Client: This site on an NFYB/HAP3 family transcription factor subunit mixes greasy helical surface with acidic and basic side chains. How does a minibinder cover the one while accommodating the others?

The target is: MARLPKAPFEKILKDSAKDVRVSGSAARELSELMEEISKDIASDAAELARHASRKTILREDVRLASKRRR

The 92-residue starting binder is: HVEEEDEDESENEEEIEALEYAYDVAEVMESITIRVIRRLERRLRRAERDGSKKGKKRVKELKAMIKLARKVLEIVEEEIEDLEEEIEEAES

A model of the two together, with the target as the first chain:
Amino acid sequence: MARLPKAPFEKILKDSAKDVRVSGSAARELSELMEEISKDIASDAAELARHASRKTILREDVRLASKRRR
Amino acid sequence: HVEEEDEDESENEEEIEALEYAYDVAEVMESITIRVIRRLERRLRRAERDGSKKGKKRVKELKAMIKLARKVLEIVEEEIEDLEEEIEEAES
């Protein structure tokens, strides 16, 4: 048990959503935006791994991809 | 092994790695949230130019979405600051 999961972080996000009311369609739109952006970051991270001749996407690849301008 | 793990140097390294993992995740979440806000702000500007009844309803909806996203951003940025402090303490 050397590492805690990210449950506290997830709880904060869920609590934030409970404090601000949005319609069901607005919530779906927000989720779609988050998913689209996450896919772009994942795709960029995969390109970084391939450029480095690796098959494994490292945490650093995701971090660098998240900070790239698009 | 009857040795306790809490005083081991490898145990401190595992704590630091776990904190750094959480920090990296939080920074990615921050980046995603900022990009979401930017896209919503562009949609808000378009809706504000529409002036119709449908446009005014859209403006209210987008403002609520941006308010939610900004609250998430504030919490994530606070978590990043807390993690930076925890990492610094673990490394000292």
């Amino acid at each position: 048990m050397a590492r805690l999961p990210k449950a506290p972080f997830e709880k904060i996000l869920k609590d934030s959503a409970k404090d601000v009311r949005v319609s069901g369609s607005a919530a779906r739109e927000l989720s779609e935006l988050m998913e689209e952006i996450s896919k772009d970051i994942a795709s960029d991270a995969a390109e970084l791994a391939r450029h480095a001749s690796r098959k494994t996407i490292l945490r650093e690849d995701v971090r660098l991809a998240s900070k790239r301008r698009r | 092994h009857v040795e306790e793990e809490d005083e081991d140097e490898s145990e401190n390294e595992e704590e630091i790695e776990a904190l750094e993992y959480a920090y990296d995740v939080a920074e990615v979440m921050e980046s995603i949230t900022i990009r979401v806000i930017r896209r919503l702000e562009r949609r808000l500007r378009r809706a504000e130019r529409d002036g119709s009844k449908k446009g005014k309803k859209r403006v209210k909806e987008l403002k609520a979405m941006i308010k939610l996203a900004r609250k998430v951003l504030e919490i994530v940025e606070e978590e990043i600051e807390d993690l930076e402090e925890e990492i610094e303490e673990a490394e000292s």

Consultant: It begins with two helices laid across the site, each offering nonpolar and charged residues. All structures and outcomes here are computed predictions, with no experimental measurement behind them.

Client: The first trial puts the mutations E20D+L62Q into the binder. What happens?

Consultant: Predicted affinity is about unchanged, so the start remains the running best. On helix 1, D20 grazes target R59, where glutamate has no steady partner. On helix 2, leucine and glutamine alike only brush target E29. Both positions appear peripheral.

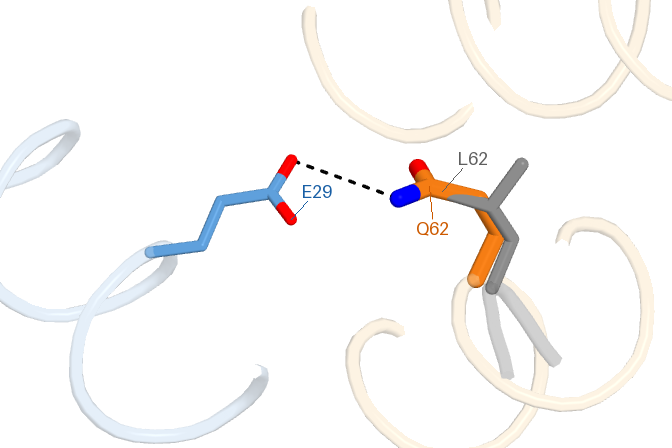
L62Q is shown beside target E29, with the old side chain gray, the new one orange and the target residue blue. Dashes in these pictures mark polar contacts in a single prediction; the description keeps to bonds found in a majority of the models.

Client: What about R39N+L68H?

Consultant: Predicted binding is weaker. Shortening R39 to neutral asparagine removes its salt bridges to target E36 and D40. H68 hydrogen-bonds to target S16 but gives up leucine's contact with target V22 and L30. Either lost charge pairing or lost nonpolar contact could be responsible.

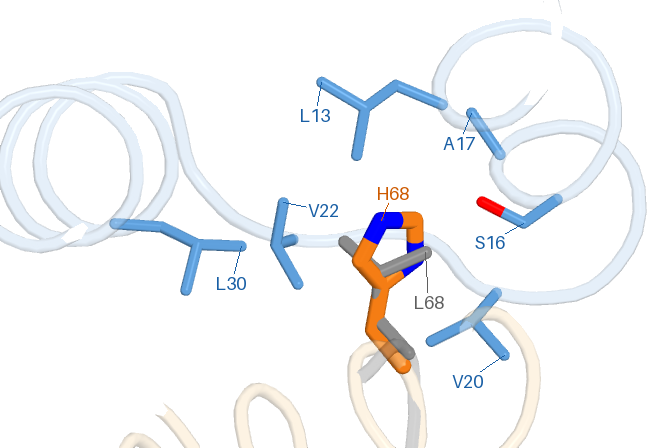
L68H is shown among target L13, S16, A17, V20, V22 and L30.

Client: And A18Y+R35L+L68E?

Consultant: It scores level with the running best and is not kept. Y18 newly reaches target P5 and P8. L35 loses arginine's hydrogen bonds to the target backbone and rests against target I37 and R69. E68 leaves target L30 but bonds to the backbone of target R21. Gains and losses may cancel.

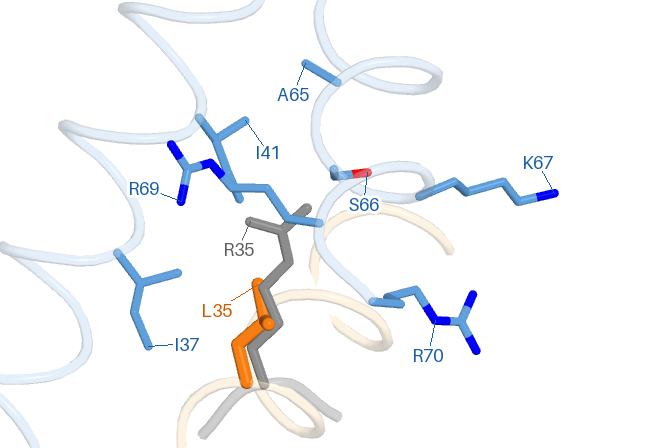
R35L appears with target I37, I41, S66, R69 and R70.

Client: How does E61R+M65E+E79H fare?

Consultant: Computed binding goes down sharply. In the running best, E61 hydrogen-bonds to target S23 and S25, M65 lies against target A26, E29 and L30, and E79 has no steady partner. The mutant cannot be placed reliably, so its contacts are unknown. Replacing methionine with an acid beside target E29 is a plausible cost, though unproven.

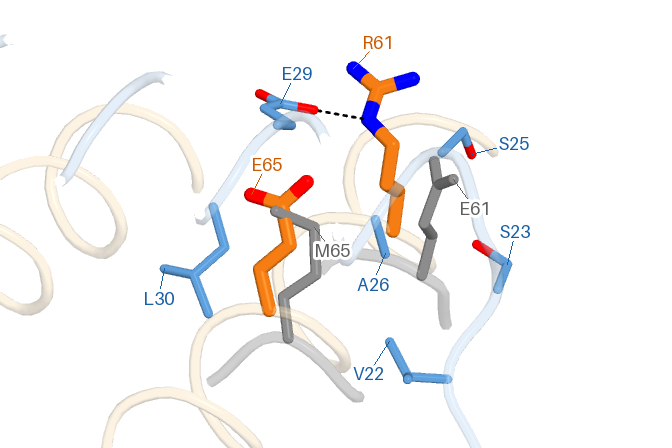
M65E and E61R are drawn with target S23, S25, A26, E29 and L30.

Client: What does E20K+R58F do?

Consultant: Predicted affinity decreases. Position 20 has no lasting contact either way, while F58, on helix 2, loses arginine's salt bridge to target E29 and finds nothing in its place. That lost pairing is the likelier cause.

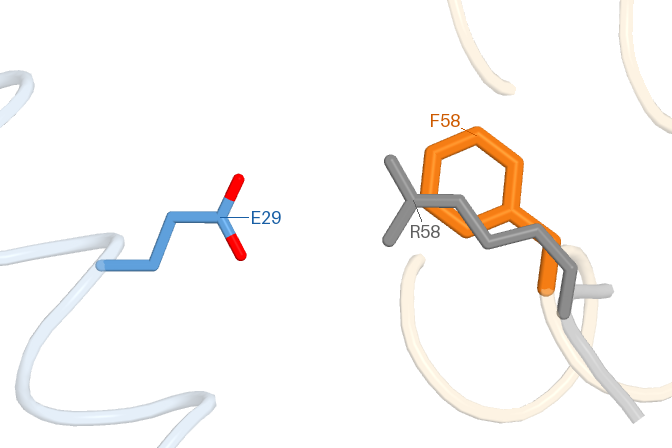
R58F is shown with target E29.

Client: What comes of L40Y+L68F?

Consultant: Predicted binding is much weaker. Y40 keeps target L33 and adds a hydrogen bond to the backbone of target L30, while F68 gains target L13 and A17 but loses V22. Elsewhere, binder V36 separates from target M34 and I37. The larger rings may disturb the neighboring fit despite making contacts of their own.

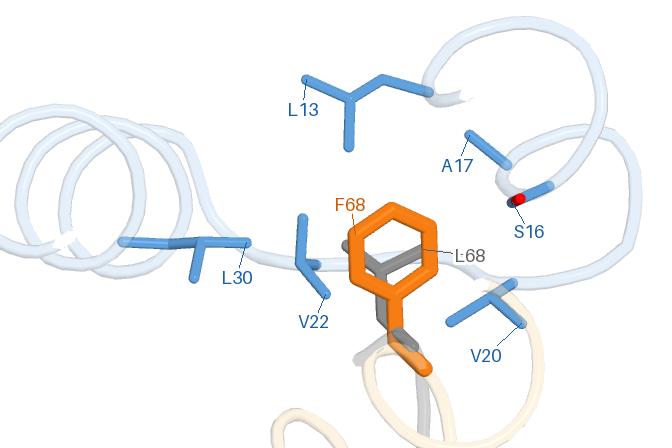
L68F sits among target L13, S16, A17, V20, V22 and L30.

Client: And R58V+L68Y?

Consultant: This scores below the running best. Valine cannot keep the salt bridge to target E29. Y68 retains leucine's partners, adding target A17 and a hydrogen bond to the backbone of target L13. The missing charge, the bulkier ring or both could explain the drop.

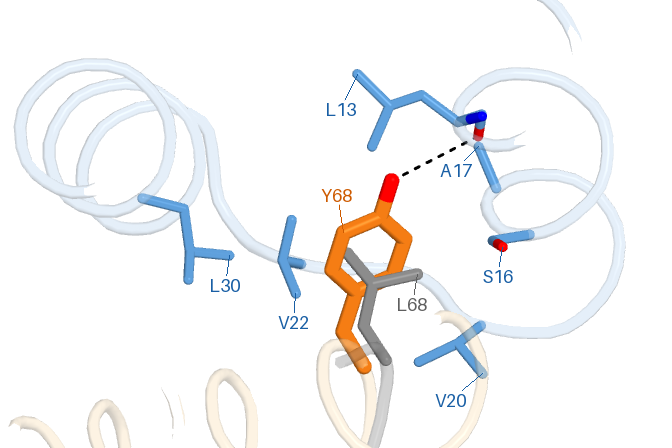
L68Y is drawn with target L13, S16, A17, V20, V22 and L30.

Client: How about V36F+I75R?

Consultant: Computed binding goes down. On helix 1, F36 adds target L30 to valine's partners, target L33, M34 and I37. On helix 2, R75 keeps target I12 but loses S16. Phenylalanine suits a greasy patch chemically, yet may be too large here; its effect cannot be separated from the arginine's.

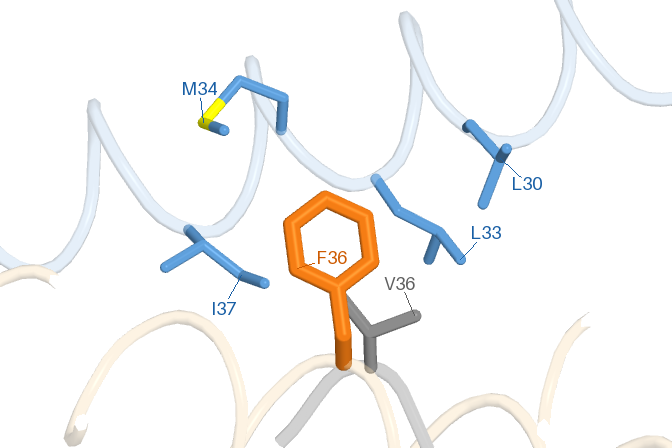
V36F appears with target L30, L33, M34 and I37.

Client: What follows from E14R+E17K?

Consultant: Predicted affinity holds about steady, and the start stays in place. Neither helix 1 position engages the target consistently before or after, which probably explains why reversing their charges matters so little.

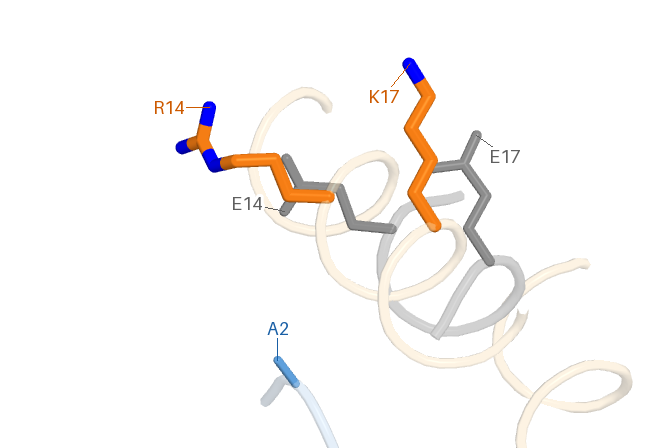
E14R and E17K are shown with target A2.

Client: And A18E+E27L+A64V?

Consultant: Predicted binding is weaker. L27 forfeits glutamate's salt bridge to target K67 and only skims target R63. E18 grazes target M1, and V64, like alanine, hardly meets the target loop from V20 to V22. The salt bridge is the clearest direct loss, though binder L68 also slips off target V20.

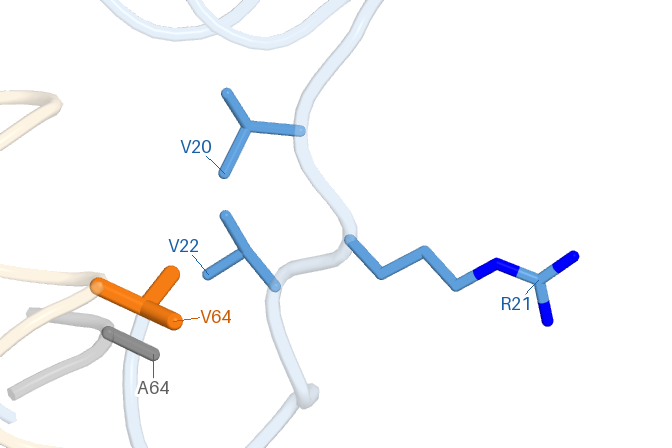
A64V is drawn beside target V20, R21 and V22.

Client: Where does D24A+R58M+V76R land?

Consultant: It scores below the running best. A24 still touches target R59 but cannot pair with its charge, M58 loses the bridge to target E29, and R76 only brushes target I12. Each uncharged replacement of binder R58 accompanies a decline, suggesting that its charge matters, although none is tried alone.

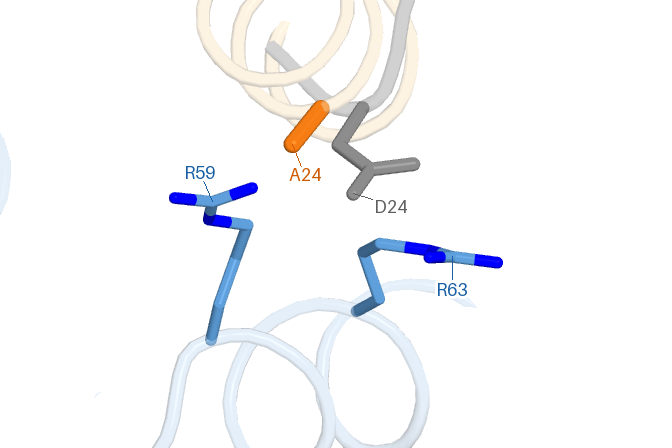
D24A is shown with target R59 and R63.

Client: What happens with V72I+I75K?

Consultant: Predicted affinity increases, and this becomes the running best. I72 keeps valine's contact with target L13 using a slightly larger side chain. K75 retains target I12 and S16 and also reaches target D15. Lysine plausibly suits this boundary, laying its carbon chain on nonpolar surface and its charge near an acid. Either mutation could supply the gain.

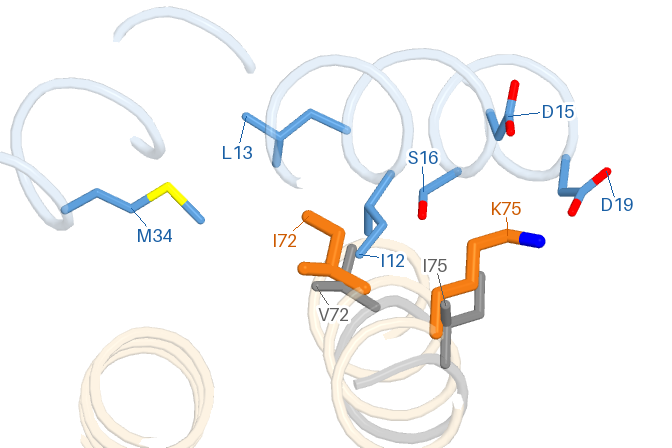
I75K and V72I appear with target I12, L13, D15, S16 and D19.

Client: On that background, what does K67R+K71N do?

Consultant: Computed binding hardly moves, so neither is kept. R67 touches target V20 just as lysine does. N71 stays against target S16, adding hydrogen bonds to its backbone and to target D19. Such bonds may merely replace ones made with water.

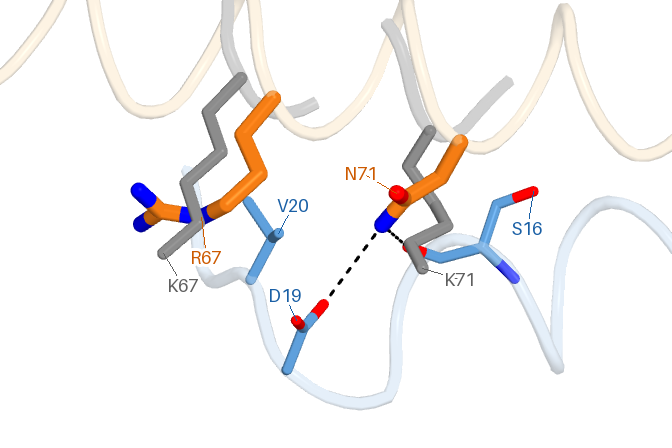
K71N and K67R are drawn with target S16, D19 and V20.

Client: And E14R+K71H+K75V?

Consultant: Predicted affinity decreases steeply. Position 14 still has no steady partner, and H71 keeps the contact with target S16. V75 holds target I12 but no longer reaches D15 or S16. That points toward the loss of lysine's length and charge at 75, though the histidine may contribute.

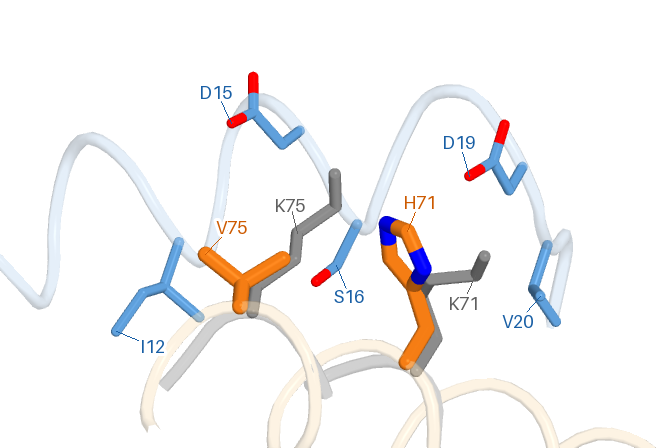
K75V and K71H are shown with target I12, D15, S16, D19 and V20.

Client: How does L40A+A64R compare?

Consultant: It scores about even with the running best, which stands. A40 loses leucine's contact with target L33, while R64 turns a glancing approach into a hydrogen bond with the backbone of target R21. Either these offset each other or neither matters much.

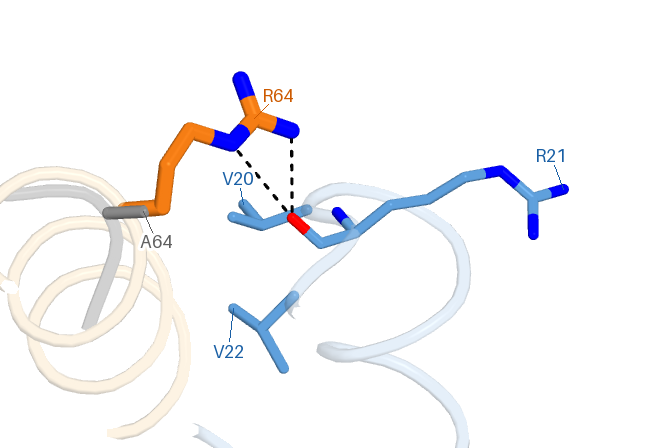
A64R appears beside target V20, R21 and V22.

Client: What about S31N+R35I?

Consultant: Predicted binding is stronger, and both mutations carry forward. Serine bonds to the backbone of target S66, whereas N31 hydrogen-bonds to target S66 and R70. I35 abandons arginine's backbone bonds, keeps target I37 and lies against target R69 and R70. Neutral side chains may suit this basic end of the target. Still, the earlier trial containing R35L comes out level, so removing that charge is no guarantee.

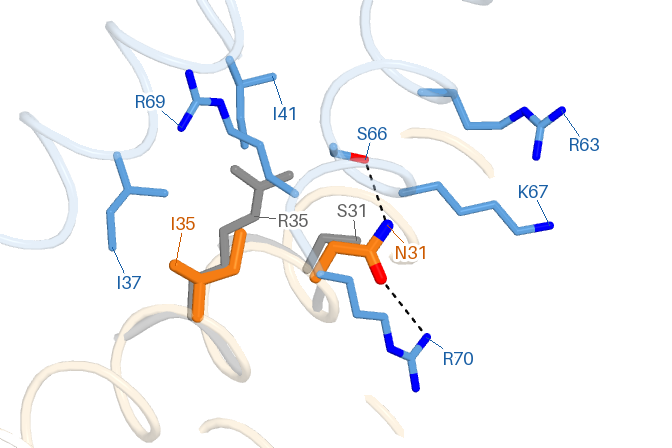
R35I and S31N are drawn with target I37, I41, S66, R69 and R70.

Client: And V25T+V36A+A64G?

Consultant: Computed binding goes up, giving a new running best. T25 gains contact with target P5. A36 keeps only target L33, and G64 remains at the fringe of the target loop. Meanwhile binder I32 gains target M34 and S38, and binder A69 meets target L30. A smaller residue at 36 may let its neighbors settle closer, which fits the decline with V36F, but no mutation here is isolated.

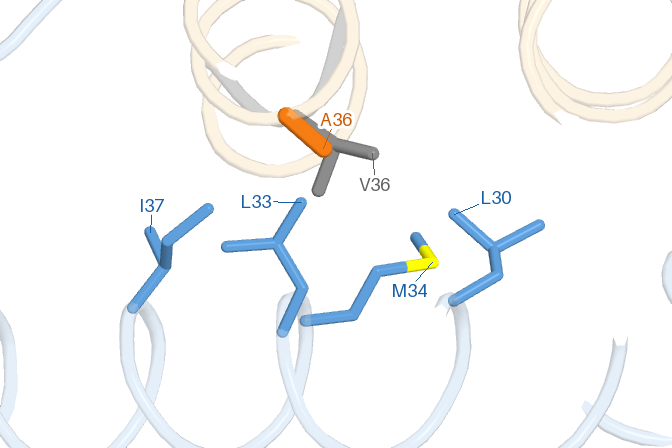
V36A is shown with target L30, L33, M34 and I37.

Client: What does D8G+Y21V+E78K give?

Consultant: Predicted affinity is essentially the same, so these are left behind. Positions 8 and 78 have no steady target contact in either form. V21 keeps target R59 but loses tyrosine's contact with target P5, suggesting that the ring is dispensable.

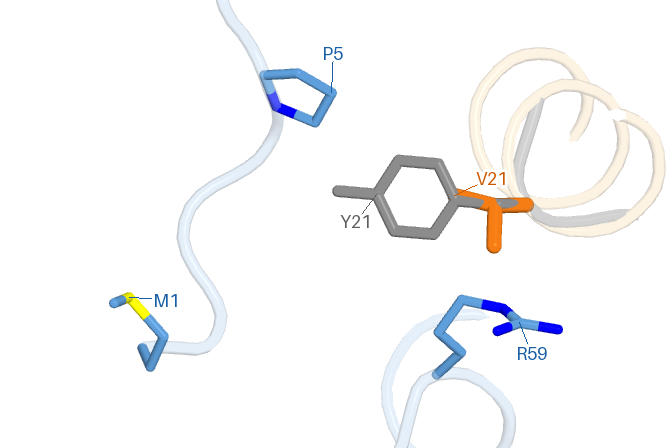
Y21V appears with target M1, P5 and R59.

Client: Which design is best overall?

Consultant: The one carrying V25T+S31N+R35I+V36A+A64G+V72I+I75K. It scores far above the start, and its interface is predicted with confidence.

Its sequence is: HVEEEDEDESENEEEIEALEYAYDTAEVMENITIIAIRRLERRLRRAERDGSKKGKKRVKELKGMIKLARKILEKVEEEIEDLEEEIEEAES

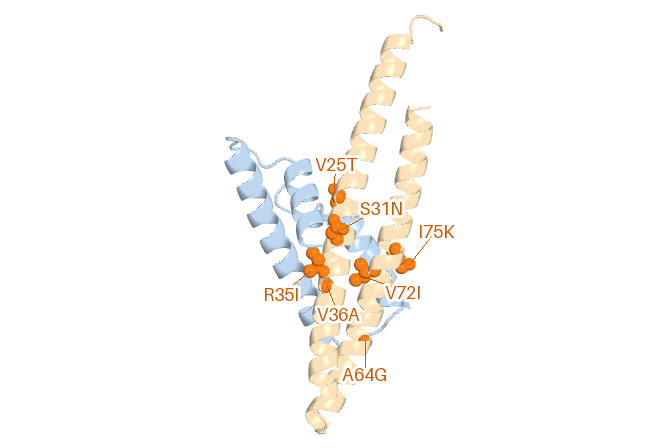
The final complex shows the target in pale blue and the binder in pale orange, with side chains that differ from the start as orange spheres.

Client: So what does this target want from a binder?

Consultant: The predictions favor a nonpolar center of modestly sized side chains. On helix 1, binder V28, M29, I32 and I35 cover target L4, F9, M34, I37, I41 and V62, with a small alanine at binder position 36. On helix 2, binder L68 and I72 cover target L13, V20, V22 and L30.

Around that center, they favor matched polar groups: binder D24 against target R59, binder R43 and R58 against target E29, and neutral binder N31 bonding to target S66 and R70. At binder position 75 they favor lysine, spanning target I12 and the acids D15 and D19; the trial with arginine there shows no such benefit.

They disfavor combinations that put rings at binder positions 36, 40 or 68, strip the charge from 24, 27, 39 or 58, shorten 75 to valine, or place an acid at 65. Because the mutations come in groups, each preference for a single position remains an inference.